Student: The target is turkey skeletal muscle troponin C: PSMTDQQAEARAFLSEEMIAEFKAAFDMFDADGGGDISTKELGTVMRMLGQNPTKEELDAIIEEVDEDGSGTIDFEEFLVMMVRQMKEDAKGKSEEELANCFRIFDKNADGFIDIEELGEILRATGEHVTEEEIEDLMKDSDKNNDGRIDFDEFLKMMEGVQ

The starting minibinder is: SPRARRLLRQLRYKFLLPLLRVFFGDHSRLGGLAQRAIEIIRNNPEDDEEAQRRLRELIREIERQVAADERLAARSPERAFRIMRRVAQ

In silico complex, binder last:
């Protein structure tokens, strides 16, 4: 989408209270009141507002916004970059949390769930399951045919996407 | 197959416990709802119809509150919610 569309999307994502908070922090570095800050200050302002971009992420942001070599970013561009970073951080946190859930099921910590581990999980409910039943379940989920289910295959099975 | 479907329901039911703890656990506005759902899962088999009805109601309420909170919605727990919906069906 265009930058104008991205700016509207960023504002829609944020509450008025968050926009005001972001503006206050931005203005601390807008020394001449021109509506811009130096890209050199971008990482500092982002970290003040609770974001934690990597050096690589920050360098990519600066490269994108500094097309004309001015070395400045305006507030609307800043909001777009903040919302992108918030979504990336939230996505990474969500994936980490799902991985933690998977580890509860991956008792030998090898990154896979096999017939024995599935059987242990199901037997904890007091139900006796046969190896054939577990094999039928794994057959639907084991896309690379290695007799085990990795993290992504497990989540797709649990989501019902096949 | 009916056998695989039964096992999937059991796996989803058991997987819901860590999902609730990890995504919505202690100290959040959602923590009370999550804790009640966790108690249902721990104390009842997946084929208990009353427990399942109560669990579906709690899951729907959790979904509503996540949708109303921009920072929780930004975390985009899409995969977790798809799994939760499968349990709530």
């Amino acid at each position: 989408p265009s930058m104008t569309d991205q700016q509207a999307e960023a504002r829609a994502f944020l509450s008025e209270e968050m926009i005001a908070e972001f503006k206050a922090a931005f203005d601390m570095f807008d020394a001449d009141g021109g509506g811009d800050i130096s890209t050199k200050e971008l990482g500092t302002v982002m970290r003040m507002l609770g974001q934690n971009p990597t050096k690589e992420e920050l360098d990519a942001i600066i490269e994108e916004v500094d097309e004309d070599g001015s070395g400045t970013i305006d507030f609307e561009e800043f909001l777009v970059m903040m919302v992108r970073q918030m979504k990336e951080d939230a996505k990474g946190k969500s994936e980490e949390e799902l991985a933690n859930c998977f580890r509860i099921f991956d008792k030998n910590a090898d990154g896979f769930i096999d017939i024995e581990e599935l059987g242990e999980i199901l037997r904890a409910t007091g139900e006796h399951v046969t190896e054939e039943e577990i094999e039928d379940l794994m057959k639907d989920s084991d896309k690379n045919n290695d007799g085990r289910i990795d993290f992504d295959e497990f989540l797709k099975m649990m989501e019902g996407v096949q | 197959s009916p056998r695989a479907r039964r096992l999937l329901r059991q796996l989803r039911y058991k997987f819901l416990l860590p999902l609730l703890r990890v995504f919505f656990g202690d100290h959040s506005r959602l923590g009370g709802l999550a804790q009640r759902a966790i108690e249902i899962i721990r104390n009842n088999p997946e084929d208990d119809e009353e427990a399942q009805r109560r669990l579906r109601e709690l899951i729907r309420e959790i979904e509503r509150q996540v949708a109303a909170d921009e920072r929780l919605a930004a975390r985009s727990p899409e995969r977790a919610f798809r799994i939760m919906r499968r349990v709530a069906q």

How does it sit?

Tutor: All structures and binding outcomes here are computed, not measured. The binder's first helix lays Leu7, Leu8, Leu11, Phe15 and Pro18 along a hydrophobic target surface that includes Phe105, Leu122 and Met158. Binder arginines in helices 1, 4 and 5 pair with surrounding acidic residues, and helix 4 reaches target Phe13.

Student: Val66→Ile/Phe81→Arg changes residues in helices 3 and 5, neither in lasting contact with the target. How does it alter recognition?

Tutor: Predicted recognition worsens greatly, with no reliable bound arrangement. Contacts don't explain this; perhaps the binder's own fold suffers.

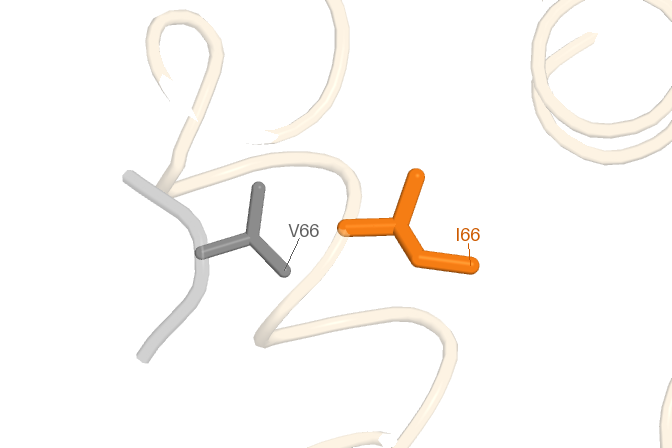
Val66→Ile, with the old side chain gray and the new orange; target residues, blue in close-ups, are too distant to appear. Throughout, dashed lines are the polar contacts of just the one model drawn; the description keeps to bonds found in a majority of the models.

Student: In Ala4→Phe/Phe23→Trp/Arg79→Met, Ala4 grazes target Leu137 and Asp140, Phe23 rests against target Ser94, Glu97 and Leu98, and Arg79 pairs with target Asp152 and Glu159. Stronger or weaker binding?

Tutor: Far weaker in the prediction, with no dependable placement. Methionine cannot form those salt bridges, and the larger rings may crowd the interface, but their effects can't be separated.

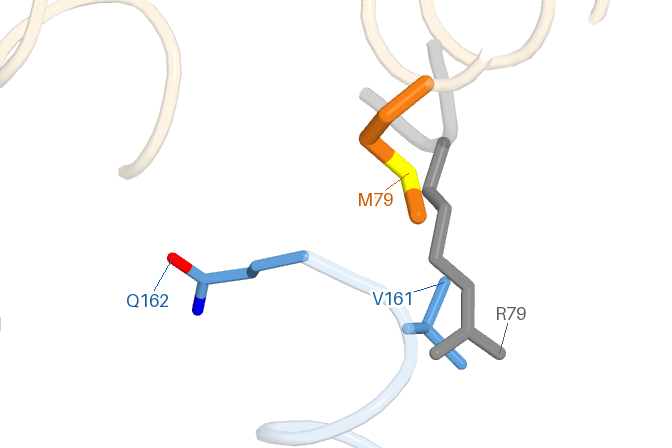
Arg79→Met, with target Val161 and Gln162.

Student: Ala4→Gln/Val22→Glu/Glu70→Pro changes that same alanine, a valine against target Glu97 and Cys101, and a helix 4 glutamate hydrogen-bonded to target Ser15. Does complementarity improve?

Tutor: Yes, predicted binding improves, making this the best design so far. Gln4 hydrogen-bonds to target Asp136's backbone and Glu22 to target Asn100, while Pro70 only brushes the surface. The new bonds may outweigh Glu22's repulsion from target Glu97.

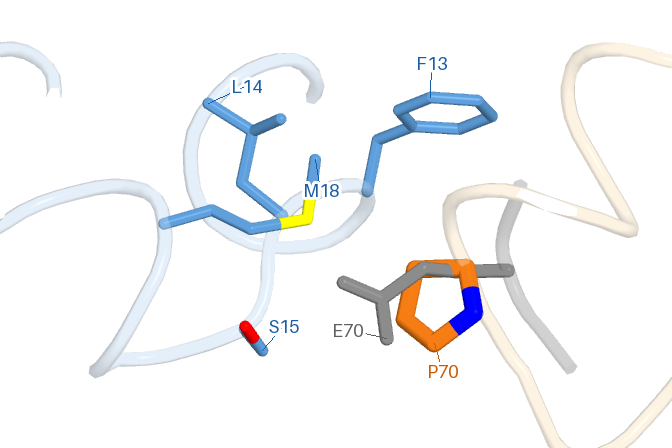
Glu70→Pro, with target Phe13, Leu14, Ser15 and Met18.

Student: Building on that, how does Arg6→Asn/Arg71→His/Pro77→Asn alter recognition? The arginines pair with target Glu127 and Glu21 respectively, and the loop proline skims target Ser94.

Tutor: Modelled recognition is essentially unchanged, so the edits aren't kept. Asn6 hydrogen-bonds to target Glu127, His71 to target Phe13's backbone, and Asn77 to target Ser94 and Glu95, possibly offsetting the lost salt bridges.

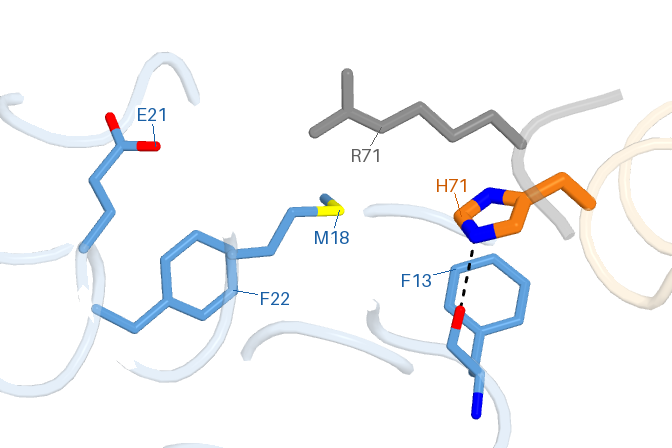
Arg71→His, with target Phe13, Met18, Glu21 and Phe22.

Student: Gln4→Ala/Arg85→Ala removes the bond to target Asp136 and a helix 5 arginine with no regular partner. Stronger or weaker?

Tutor: Much weaker, as computed, and the binder's position becomes uncertain. The lost bond or an indirect role for Arg85 could matter; neither is isolated.

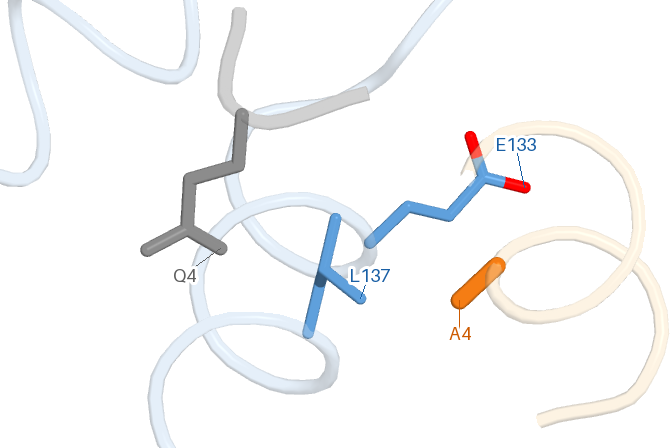
Gln4→Ala, with target Glu133 and Leu137.

Student: Does Arg75→Trp/Arg82→Lys/Ile83→Thr improve complementarity? Arg75 pairs with target Glu97, Arg82 with target Glu159, and Ile83 lies against target Met158 and Glu159.

Tutor: No, predicted binding worsens sharply, leaving no convincing complex. Removing a charge, shortening another charged side chain and making a hydrophobic contact more polar may together undermine this flank.

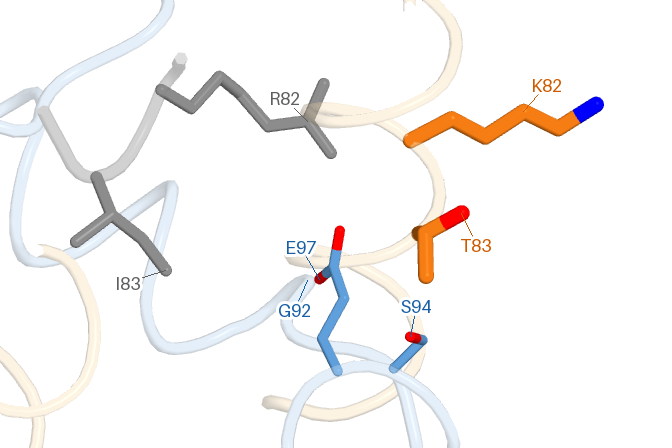
Ile83→Thr and Arg82→Lys, with target Gly92, Ser94 and Glu97.

Student: In helix 1, Lys14 touches target Ile121 and Thr125, while Leu17 has no consistent partner. What does Lys14→Glu/Leu17→Ile do to recognition?

Tutor: Predicted recognition improves slightly, and both edits carry forward. Glu14 keeps the same neighbours and Ile17 stays off the interface, so their contacts offer no clear explanation.

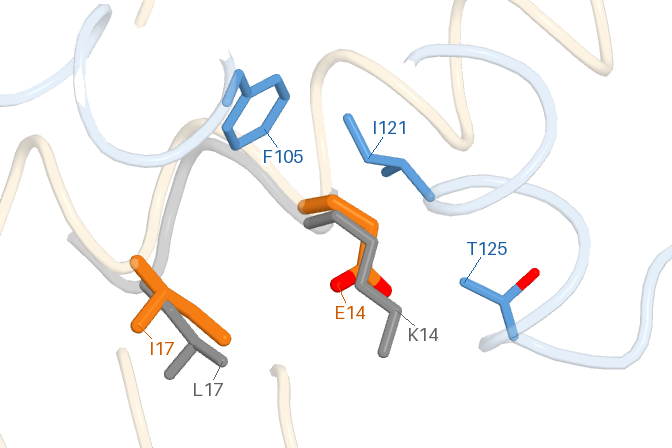
Lys14→Glu and Leu17→Ile, with target Phe105, Ile121 and Thr125.

Student: Glu22→Arg/Arg82→Tyr replaces the glutamate beside target Glu97, Asn100 and Cys101, and an arginine paired with target Glu159. Stronger or weaker?

Tutor: Far weaker in the model. The binder shifts, Arg22 meets target Ile104, and Tyr82 finds no lasting contact. Losing the salt bridge may let the binder slip, though either edit could contribute.

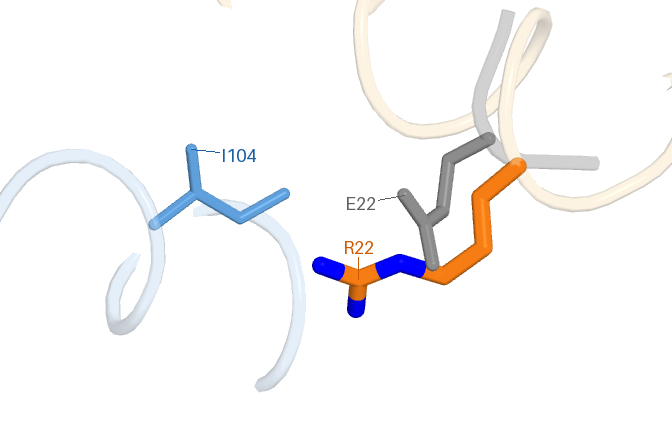
Glu22→Arg, with target Ile104.

Student: Does Gln10→Arg/Pro70→Glu improve the fit? Gln10 now lies against target Leu122 and Thr125, and Pro70 against target Phe13, Leu14 and Met18.

Tutor: No, expected binding is about the same, and neither edit stays. Arg10 keeps both neighbours, probably because its hydrocarbon stem serves like glutamine's. Glu70 retains only target Phe13, which binder Arg71 now also engages.

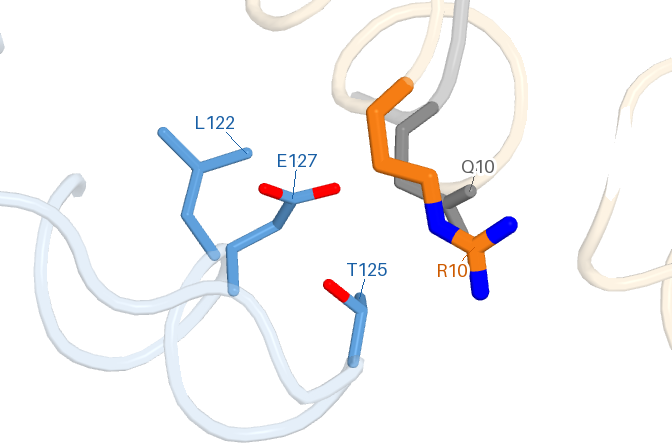
Gln10→Arg, with target Leu122, Thr125 and Glu127.

Student: How does Pro18→Ala/Pro70→Glu/Phe81→Arg alter recognition? Pro18 nestles against target Cys101 and Ile104, Pro70 covers the target's Phe13 patch, and Phe81 is off the interface.

Tutor: Computed recognition is far worse, with no trustworthy pose. Glu70 is tolerated in the previous design, whereas both designs with Arg81 fare badly. That casts suspicion on Arg81 without clearing Ala18.

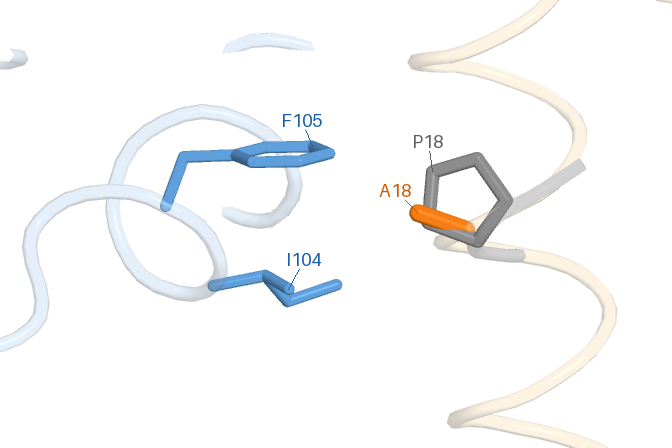
Pro18→Ala, with target Ile104 and Phe105.

Student: Leu19→Ile/Glu46→Val/Ser76→Val changes a helix 1 leucine touching target Cys101 and two loop residues without stable partners. Stronger or weaker?

Tutor: Slightly stronger by prediction, so this becomes the best design so far. Ile19 and binder Pro77 now meet target Leu98, Val76 grazes target Ser94, and Val46 stays clear. Better hydrophobic cover of that leucine may explain the gain.

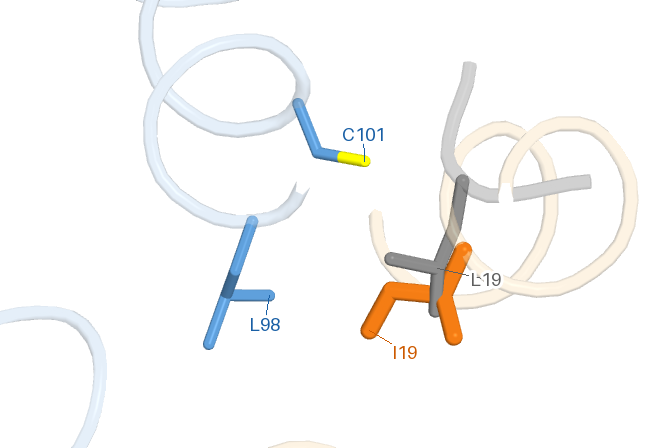
Leu19→Ile, with target Leu98 and Cys101.

Student: Does Ala74→Phe/Ala80→Leu improve complementarity? Ala74 in helix 4 sits on target Phe13, and Ala80 in helix 5 just reaches target Leu98.

Tutor: No, modelled binding hardly changes, and the alanines stay. Phe74 adds contact with target Lys87, but Leu80 still only skims its neighbour. The extra bulk seems tolerated without adding much.

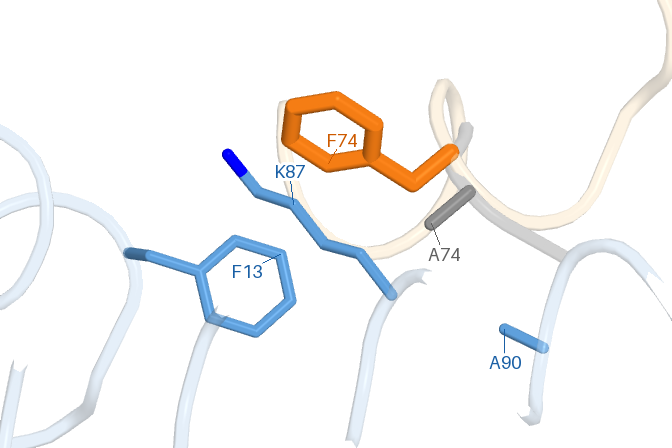
Ala74→Phe, with target Phe13, Lys87 and Ala90.

Student: How does Glu22→Arg/Gln35→Glu alter recognition? Glu22 lies against target Glu97 and Cys101; Gln35 in helix 2 has no regular target contact.

Tutor: Predicted recognition improves slightly, and both edits are kept. Arg22 forms a salt bridge with target Glu97 and touches target Asn100 and Cys101, while Glu35 stays uninvolved. Turning repulsion into attraction plausibly helps. Unlike the earlier Arg22 design, this one retains Arg82.

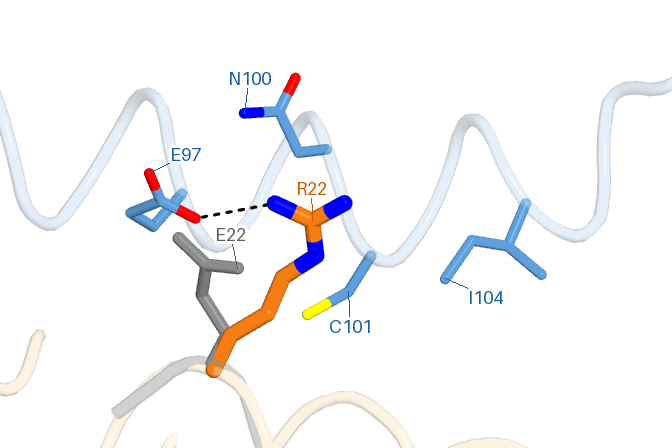
Glu22→Arg, with target Glu97, Asn100, Cys101 and Ile104.

Student: Gln4→Ala/Arg22→Val gives up that bridge and the hydrogen bond to target Asp136. Stronger or weaker?

Tutor: Neither; predicted binding is about equal, and the edits are dropped. Ala4 brushes target Leu137, and Val22 rests on target Glu97 and Cys101. Neither polar interaction appears essential here, so the earlier Ala4 result may reflect Arg85→Ala or the different background.

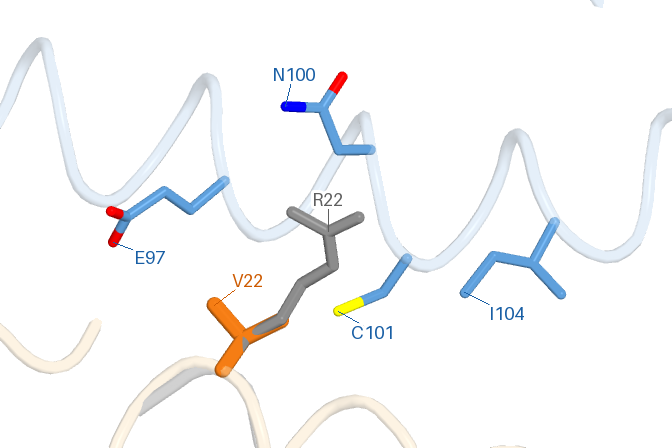
Arg22→Val, with target Glu97, Asn100, Cys101 and Ile104.

Student: Does Arg3→Glu/Arg6→His/Arg22→Tyr improve complementarity? Arg3 pairs with target Glu127 and Glu133, Arg6 with target Glu127, and Arg22 with target Glu97.

Tutor: No, computed binding worsens. Glu3 faces like charges, His6 hydrogen-bonds to target Glu127, and Tyr22 keeps its neighbours without the bridge. Since uncharged residues are tolerated at binder positions 6 and 22 in other designs, the charge reversal is the likeliest cause.

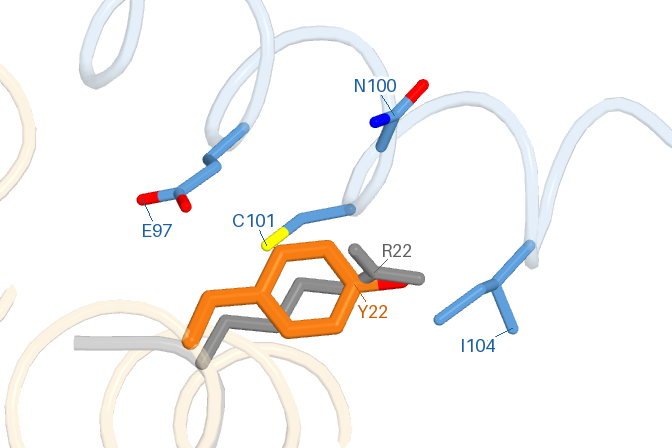
Arg22→Tyr, with target Glu97, Asn100, Cys101 and Ile104.

Student: What does Arg6→Ser/Arg12→Tyr do to recognition? Arg6 bridges to target Glu127, and Arg12 hydrogen-bonds to the backbone of target Met157 and Met158.

Tutor: Predicted recognition worsens greatly. Ser6 loses contact, Tyr12 bonds to the backbone of target Met158 and Val161, and binder Arg79 loses its bridge to target Glu159. Arg12 may suit the exposed carbonyls at this target helix's end, though Ser6 could share the blame.

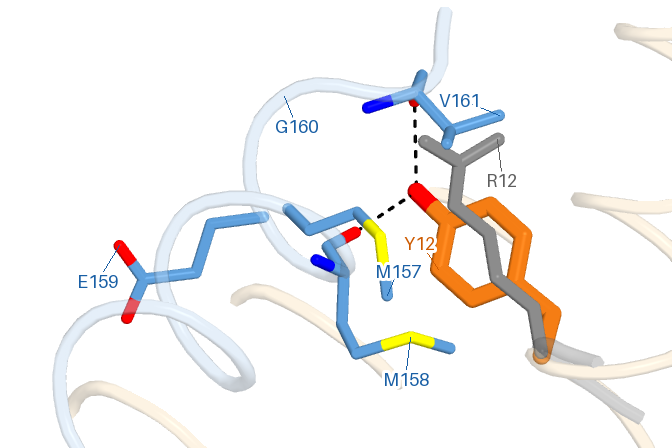
Arg12→Tyr, with target Met157, Met158, Glu159, Gly160 and Val161.

Student: In Gln10→Arg/Leu11→Ile/Pro77→Ala, Gln10 touches target Leu122 and Thr125, Leu11 target Leu118 and Met158, and Pro77 target Ser94 and Leu98. Stronger or weaker?

Tutor: Neither; the prediction is about equal, so these aren't adopted. Those contacts persist, and Ile11 adds target Leu122 and Phe154, while binder Arg82 loses its salt bridge. Gains and losses may cancel, and that bridge alone seems dispensable here.

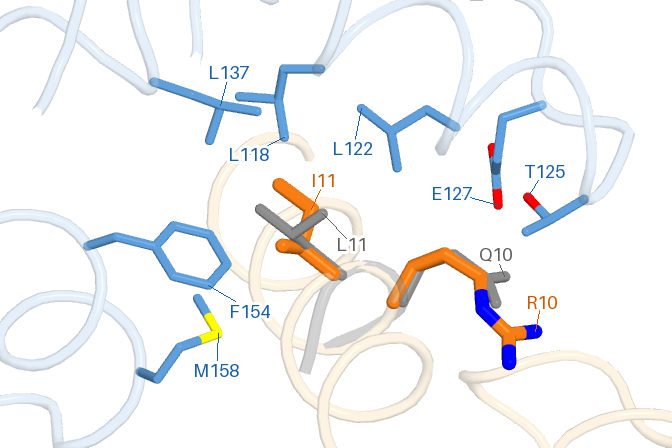
Leu11→Ile and Gln10→Arg, with target residues including Leu118, Leu122, Thr125, Phe154 and Met158.

Student: Which design is best overall?

Tutor: The one carrying Ala4→Gln/Lys14→Glu/Leu17→Ile/Leu19→Ile/Val22→Arg/Gln35→Glu/Glu46→Val/Glu70→Pro/Ser76→Val. It has a confidently modelled interface and is predicted to bind far better than the start. Its sequence is: SPRQRRLLRQLRYEFLIPILRRFFGDHSRLGGLAERAIEIIRNNPVDDEEAQRRLRELIREIERQVAADPRLAARVPERAFRIMRRVAQ

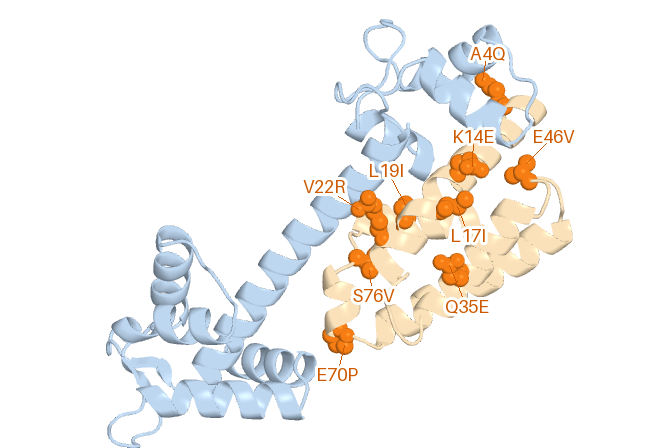
The final complex, with the target pale blue, the binder pale orange and side chains differing from the start as orange spheres.

Student: What does this target want from a binder?

Tutor: The predictions favor a hydrophobic helix face bordered by positive charge. Binder Leu7, Leu8, Leu11, Phe15, Pro18, Ile19 and Phe23 cover the target's nonpolar surface, with Ile83 against target Met158, although most go untested. Around them, Arg3 and Arg6 meet the target's Glu127 and Glu133 patch, Arg12 donates hydrogen bonds to the target backbone, and Arg79 and Arg82 engage the target's Asp152 and Glu159 patch.

Binder positions 10, 70, 74 and 77 appear accommodating, and position 22 accepts arginine or valine. The predictions disfavor an acid at position 3, arginine in place of Phe81, and designs replacing Arg12, Arg79 or Arg82. Because those edits always come with others, each warning remains an inference.